The target is a type II toxin-antitoxin system PemK/MazF family toxin from Ignavibacteriota: MSRIDPVPPKYGEVWLVESREEESASDLWPAVVISSDAMEQMPLRLVAKIKNFQKGSGLWCVEVPQEKSSGLDQPAVVDAMQICSIETGRCRKRLGRLPADCMVEVAAAVAILVEHE

The starting binder is a 126-residue nanobody: QVQLVESGGGLVQAGGSLRLSCAASGRIPSNYAMGWFRQAQGKEREFVATIFLDDGSTYYTNSVKGRFTISRDDATNTVYLQMNSLKPEDTAIYYCAAIRYSDIGMDALYGSYNYWGQGTQVTVSS

The site combines a nonpolar patch at target Leu16 and Leu28 with the surface around Pro30 and charged residues including Glu18, Asp73, Arg92 and Lys93. The binder meets it mainly through CDR2 and CDR3. Numbering runs sequentially along each chain, without an antibody scheme. All structures and outcomes here are computed, not measured.

## Candidate 1

Arginine in place of Tyr59 and phenylalanine in place of Ile104 are together predicted to strengthen binding. In CDR2, Arg59 forms salt bridges with target Glu18 and Asp27, despite lying near the positive Arg92. In CDR3, Phe104 sets a larger side chain against the same target leucines, 16 and 28. Either could account for the gain, and both carry forward.

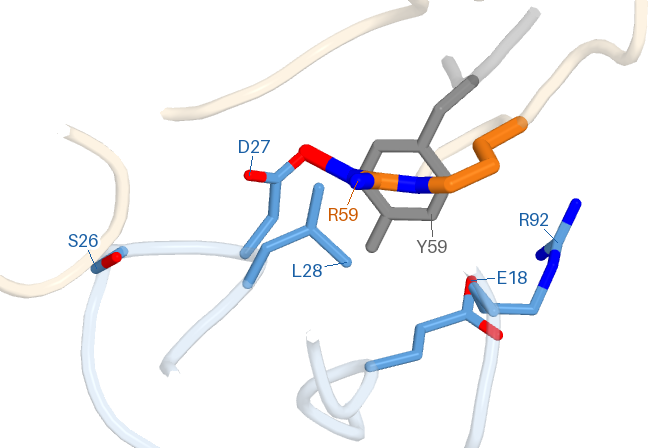
Arginine (orange) in place of Tyr59 (gray), with target Glu18, Asp27 and Arg92 (blue). Throughout, dashed lines are the polar contacts of just the one model drawn; the text counts only contacts that most of the models share.

## Candidate 2

The short version for lysine in place of Ser102 and isoleucine in place of Phe104: much worse predicted binding. Lys102 trades a hydrogen bond to target Asp73 for a salt bridge, while Ile104 still meets the leucines. Binder Thr58 and Arg59 lose target Arg92, and binder Arg100 loses Asp73, which may outweigh the new charge pair. Neither substitution is kept.

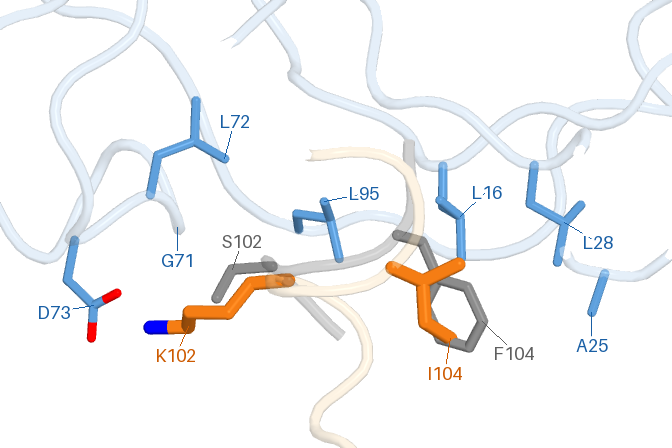
Lysine in place of Ser102 and isoleucine in place of Phe104, with target Leu16, Leu28 and Asp73.

## Candidate 3

With glycine in place of Asp54, serine in place of Phe104 and tryptophan in place of Asp107, a far worse binder is expected. The candidate cannot be placed reliably on the target and is dropped. Removing the salt bridge from Asp54 to target Lys93 and the ring covering the target leucines are plausible causes.

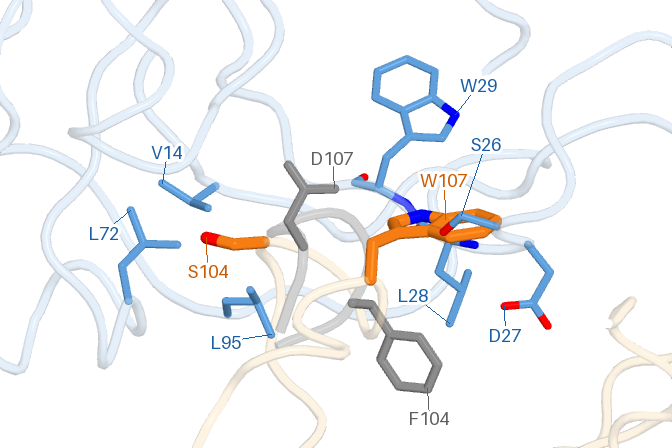
Serine in place of Phe104 and tryptophan in place of Asp107, overlaid on the earlier pose near target Leu28 and Trp29.

## Candidate 4

Tyrosine in place of Thr58, tryptophan in place of Arg59 and isoleucine in place of Met106 produce much looser predicted binding than the best design so far. Tyr58 reaches target Arg3, but the backbone hydrogen bond to target Arg92 goes, as do the salt bridges from position 59. Flexible Met106 spans target Pro30, Ile50, Lys51, Asn52, Gln74 and Ala76, whereas branched isoleucine reaches only Pro30 and Asn52. All three are discarded.

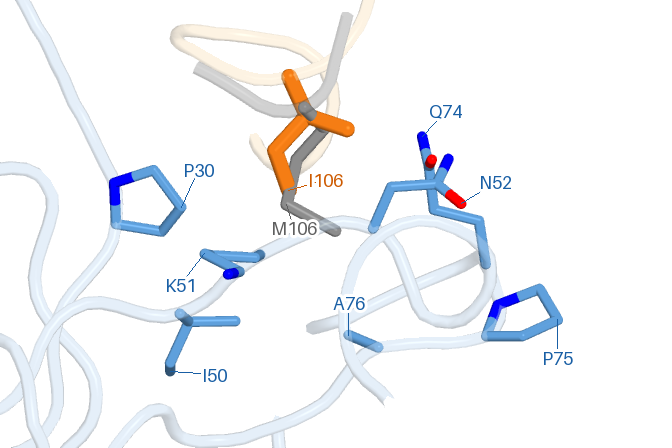
Isoleucine in place of Met106, with target Pro30, Ile50 and Asn52.

## Candidate 5

Isoleucine in place of Ser57 leaves modelled target engagement comparable to the best design so far. This CDR2 serine has no lasting contact, and isoleucine only grazes target Arg3 and Arg92, while binder Thr58 and Arg59 lose their hold on Arg92. Serine stays.

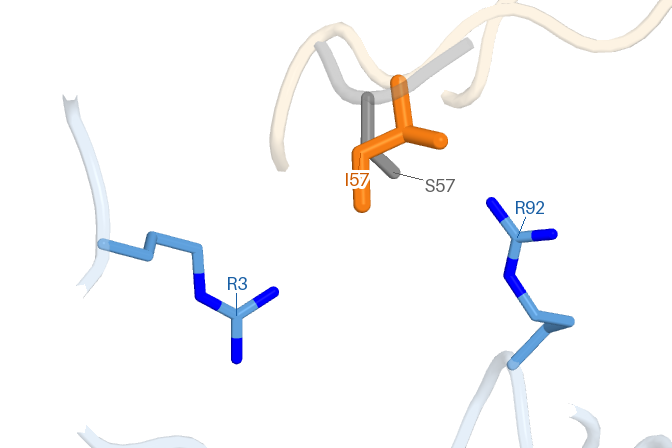
Isoleucine in place of Ser57, with target Arg3 and Arg92.

## Candidate 6

Tyrosine in place of Phe104 and threonine in place of Met106 are predicted to weaken binding greatly. No dependable complex emerges, and neither is retained. A hydroxyl may suit the target leucines poorly, and threonine is probably too short to cover methionine's site.

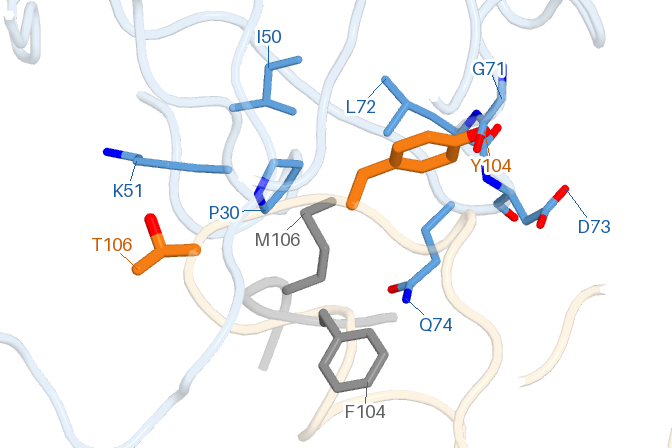
Tyrosine in place of Phe104 and threonine in place of Met106, overlaid on the earlier pose near target Pro30, Ile50 and Leu72.

## Candidate 7

For leucine in place of Phe52 and aspartate in place of Tyr101, the prediction is much worse binding. The binder's placement becomes uncertain, and the pair is dropped. Both lost rings rest against target Lys93, with Phe52 also meeting target Leu28 and Arg92, and Tyr101 meeting target Leu95, so reduced packing may be responsible.

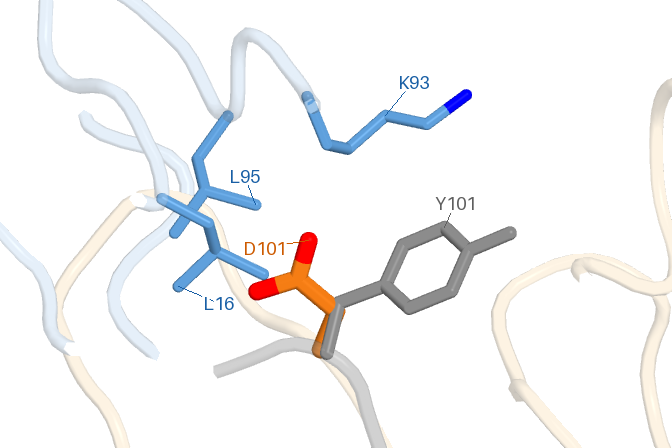
Aspartate in place of Tyr101, overlaid on the earlier pose near target Leu16, Lys93 and Leu95.

## Candidate 8

With serine in place of each of Arg59, Tyr101 and Gly111, a better binder is expected. Ser59 gives up the salt bridges but hydrogen-bonds to target Glu18, keeps Leu28 and may relieve repulsion from Arg92. Ser101 contacts the target only lightly, and Ser111 has no stable partner.

Nearby, binder Phe52 exchanges target Arg92 for Leu16, binder Asp55 rests against target Lys93, and the backbone of binder Tyr60 bonds to Glu18. All three serines carry forward, their contributions unresolved.

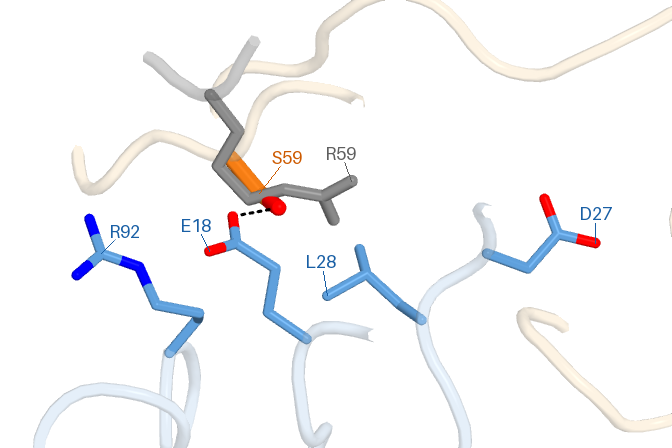
Serine in place of Arg59, with target Glu18, Asp27, Leu28 and Arg92.

## Candidate 9

Aspartate in place of Ser59, glutamate in place of Asp103 and threonine in place of Met106 produce far looser computed binding, with no trustworthy geometry. Asp59 may repel target Glu18, the longer Glu103 may miss the hydrogen bond to target Gln74, and Thr106 offers less nonpolar surface. None is kept.

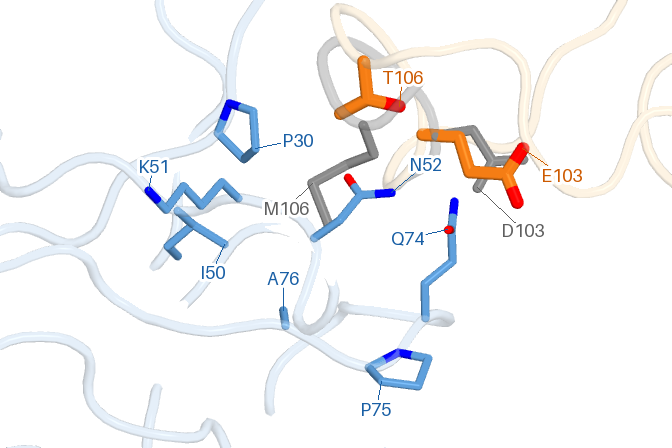
Threonine in place of Met106 and glutamate in place of Asp103, overlaid on the earlier pose near target Pro30, Asn52 and Gln74.

## Candidate 10

The predicted effect of leucine in place of Phe52 and serine in place of Gly105 is sharply reduced engagement. The complex is too uncertain to interpret, and both are set aside. Gly105 makes a backbone-to-backbone hydrogen bond with target Leu28 that a side chain could disturb, while leucine removes the ring lying against target Leu16 and Lys93.

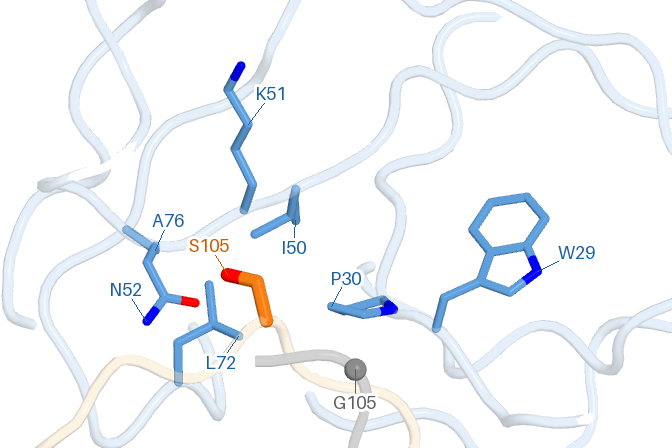
Serine in place of Gly105, overlaid on the earlier pose near target Trp29 and Pro30.

## Candidate 11

Isoleucine in place of Phe52 and tyrosine in place of Ser102 are predicted to weaken binding severely, leaving no reliable placement. Small Ser102 fits against target Leu72 and hydrogen-bonds to Asp73, where tyrosine may be too bulky. Losing the ring at 52 could equally matter. Neither advances.

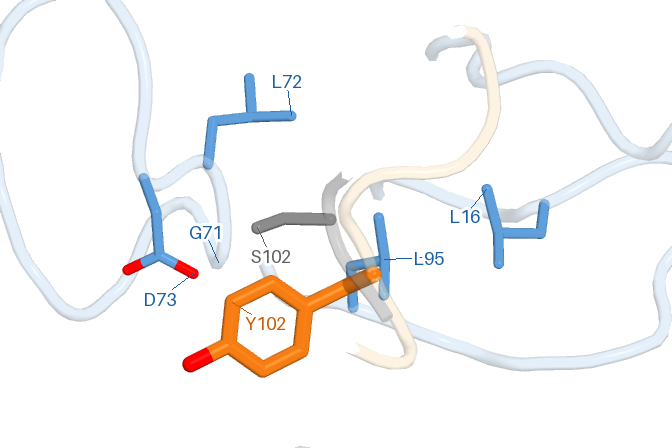
Tyrosine in place of Ser102, overlaid on the earlier pose near target Leu72 and Asp73.

## Candidate 12

The short version for leucine in place of Phe52 and glutamate in place of Asp103: much worse predicted binding. Both preserve chemical class, yet no convincing complex forms, suggesting that shape or reach matters beside target Lys93, Gln74 or both. The pair is discarded.

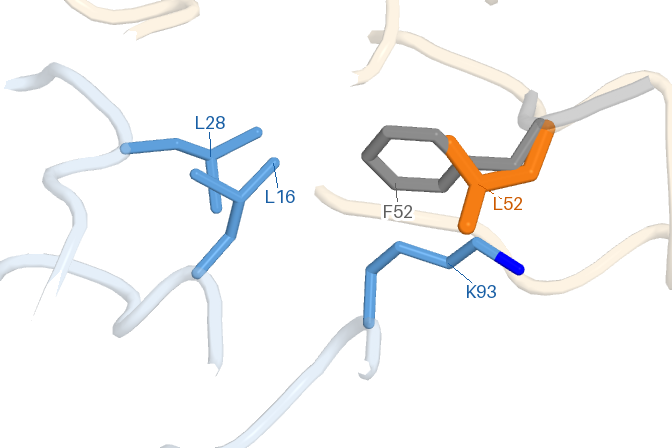
Leucine in place of Phe52, overlaid on the earlier pose near target Leu16, Leu28 and Lys93.

## Candidate 13

With tryptophan in place of Phe52 and histidine in place of Arg100, a far worse binder is expected. Its orientation is unresolved, and it is dropped. The larger ring may crowd target Leu16 and Lys93, while histidine lacks arginine's length and dependable charge beside target Asp73.

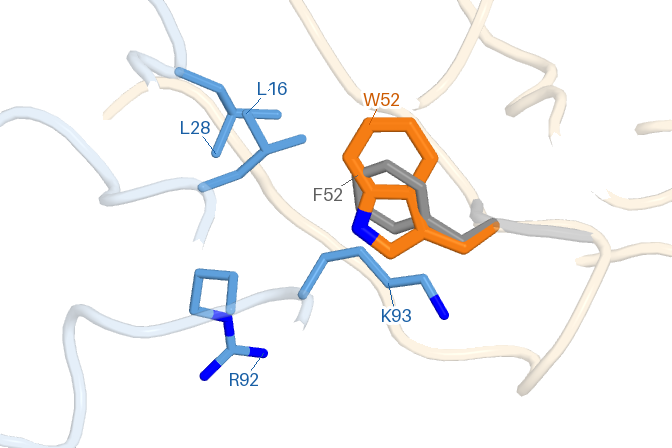
Tryptophan in place of Phe52, overlaid on the earlier pose near target Leu16, Arg92 and Lys93.

## Candidate 14

Lysine in place of Gly105 produces much looser predicted binding than the best design so far. No credible pose remains, and here a single substitution is responsible. The close backbone pairing with target Leu28 probably leaves little room for a long, charged side chain. Glycine stays.

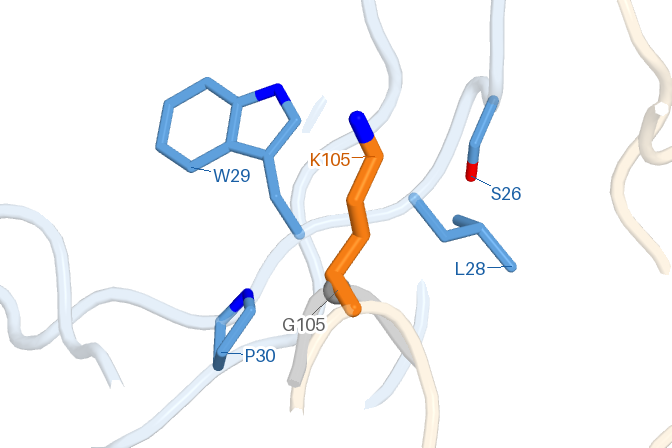
Lysine in place of Gly105, with target Leu28, Trp29 and Pro30.

## Candidate 15

The predicted effect of isoleucine in place of Ser57 is now improved engagement, and it carries forward. Serine only brushes target Arg92 and Lys93, whereas isoleucine settles against Arg92, although binder Asp55 loses its packing and Tyr60 its backbone bond. The same substitution is neutral in candidate 5. Serine at 59 may make Arg92 more accessible, but positions 101 and 111 also differ.

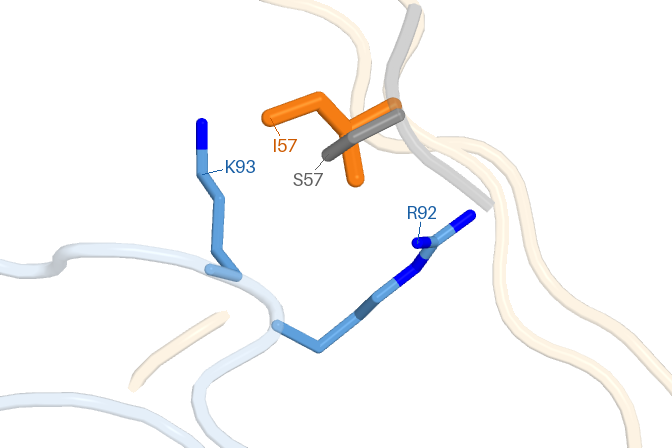
Isoleucine in place of Ser57, with target Arg92 and Lys93.

## Candidate 16

Asparagine in place of Ser59, methionine in place of Arg100 and glutamine in place of Ser101 are predicted to weaken binding greatly. Without a dependable structure the cause is open, but the hydrogen bond to target Glu18 is at risk and a positive charge beside target Asp73 disappears. None is retained.

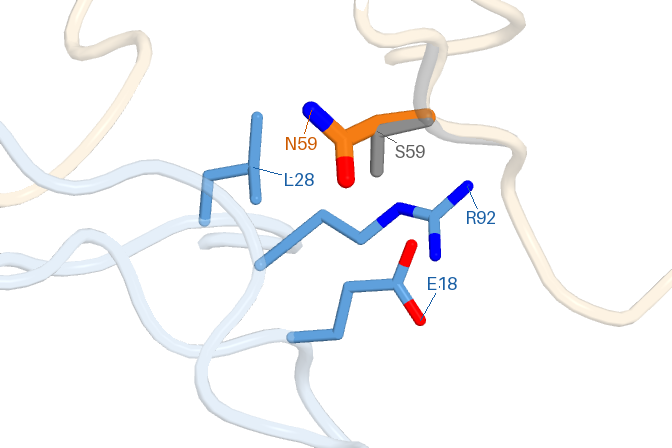
Asparagine in place of Ser59, overlaid on the earlier pose near target Glu18, Leu28 and Arg92.

## Candidate 17

For isoleucine in place of Phe104, alanine in place of Ser112 and aspartate in place of Tyr113, the prediction is worse binding. Ile104 still meets the target leucines, but binder Gly105 loses its backbone bond to Leu28, perhaps because the ring helps position the loop. Positions 112 and 113 have no lasting target contact before or after, though indirect effects are possible. All three are dropped.

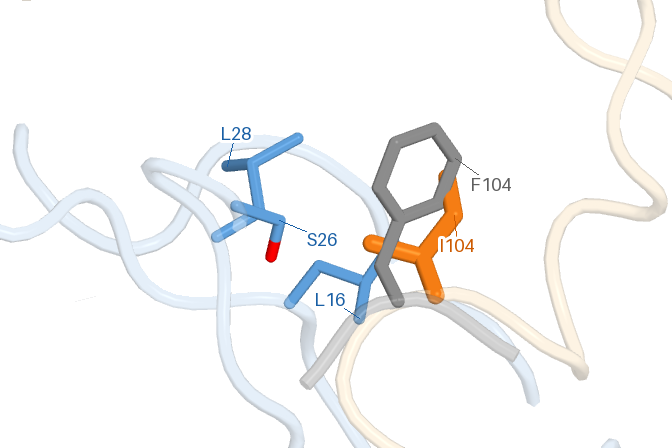
Isoleucine in place of Phe104, with target Leu16, Ser26 and Leu28.

## The resulting design

Candidate 15 is the best overall: QVQLVESGGGLVQAGGSLRLSCAASGRIPSNYAMGWFRQAQGKEREFVATIFLDDGITSYTNSVKGRFTISRDDATNTVYLQMNSLKPEDTAIYYCAAIRSSDFGMDALYSSYNYWGQGTQVTVSS

It differs from the start by Ile57, Ser59, Ser101, Phe104 and Ser111, and is predicted to bind far better, through a confidently modelled interface.

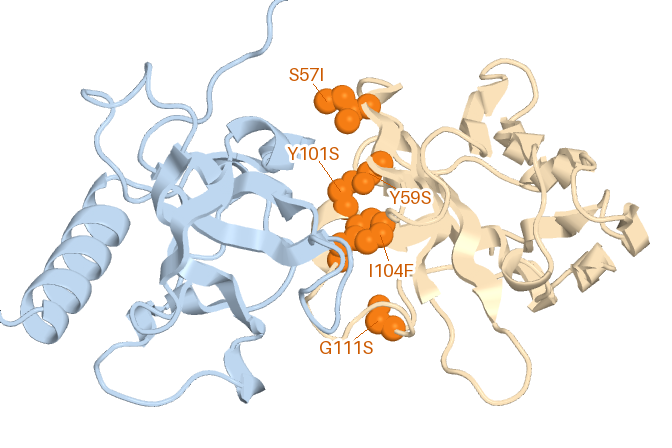
The final complex, with the target pale blue, the binder pale orange and side chains that differ from the start as orange spheres.

## What this target wants

In CDR3, the predictions favor phenylalanine at 104 over the target leucines, glycine at 105 for backbone pairing, and long, flexible methionine at 106 beside target Pro30. Around them, binder Arg100 and small Ser102 meet target Asp73, while binder Asp103 and Asp107 pair with target Gln74 and Lys55.

In CDR2, they favor phenylalanine at 52 and acids at 54 and 55 around target Lys93, with nonpolar isoleucine at 57 against target Arg92 when a small hydrogen-bonding serine occupies 59.

The clearest thing to avoid is lysine at 105. The predictions also disfavor replacing Phe52 or Phe104, shortening Met106, enlarging Ser102 or Asp103, and removing Arg100, although each of these is tested only alongside other substitutions.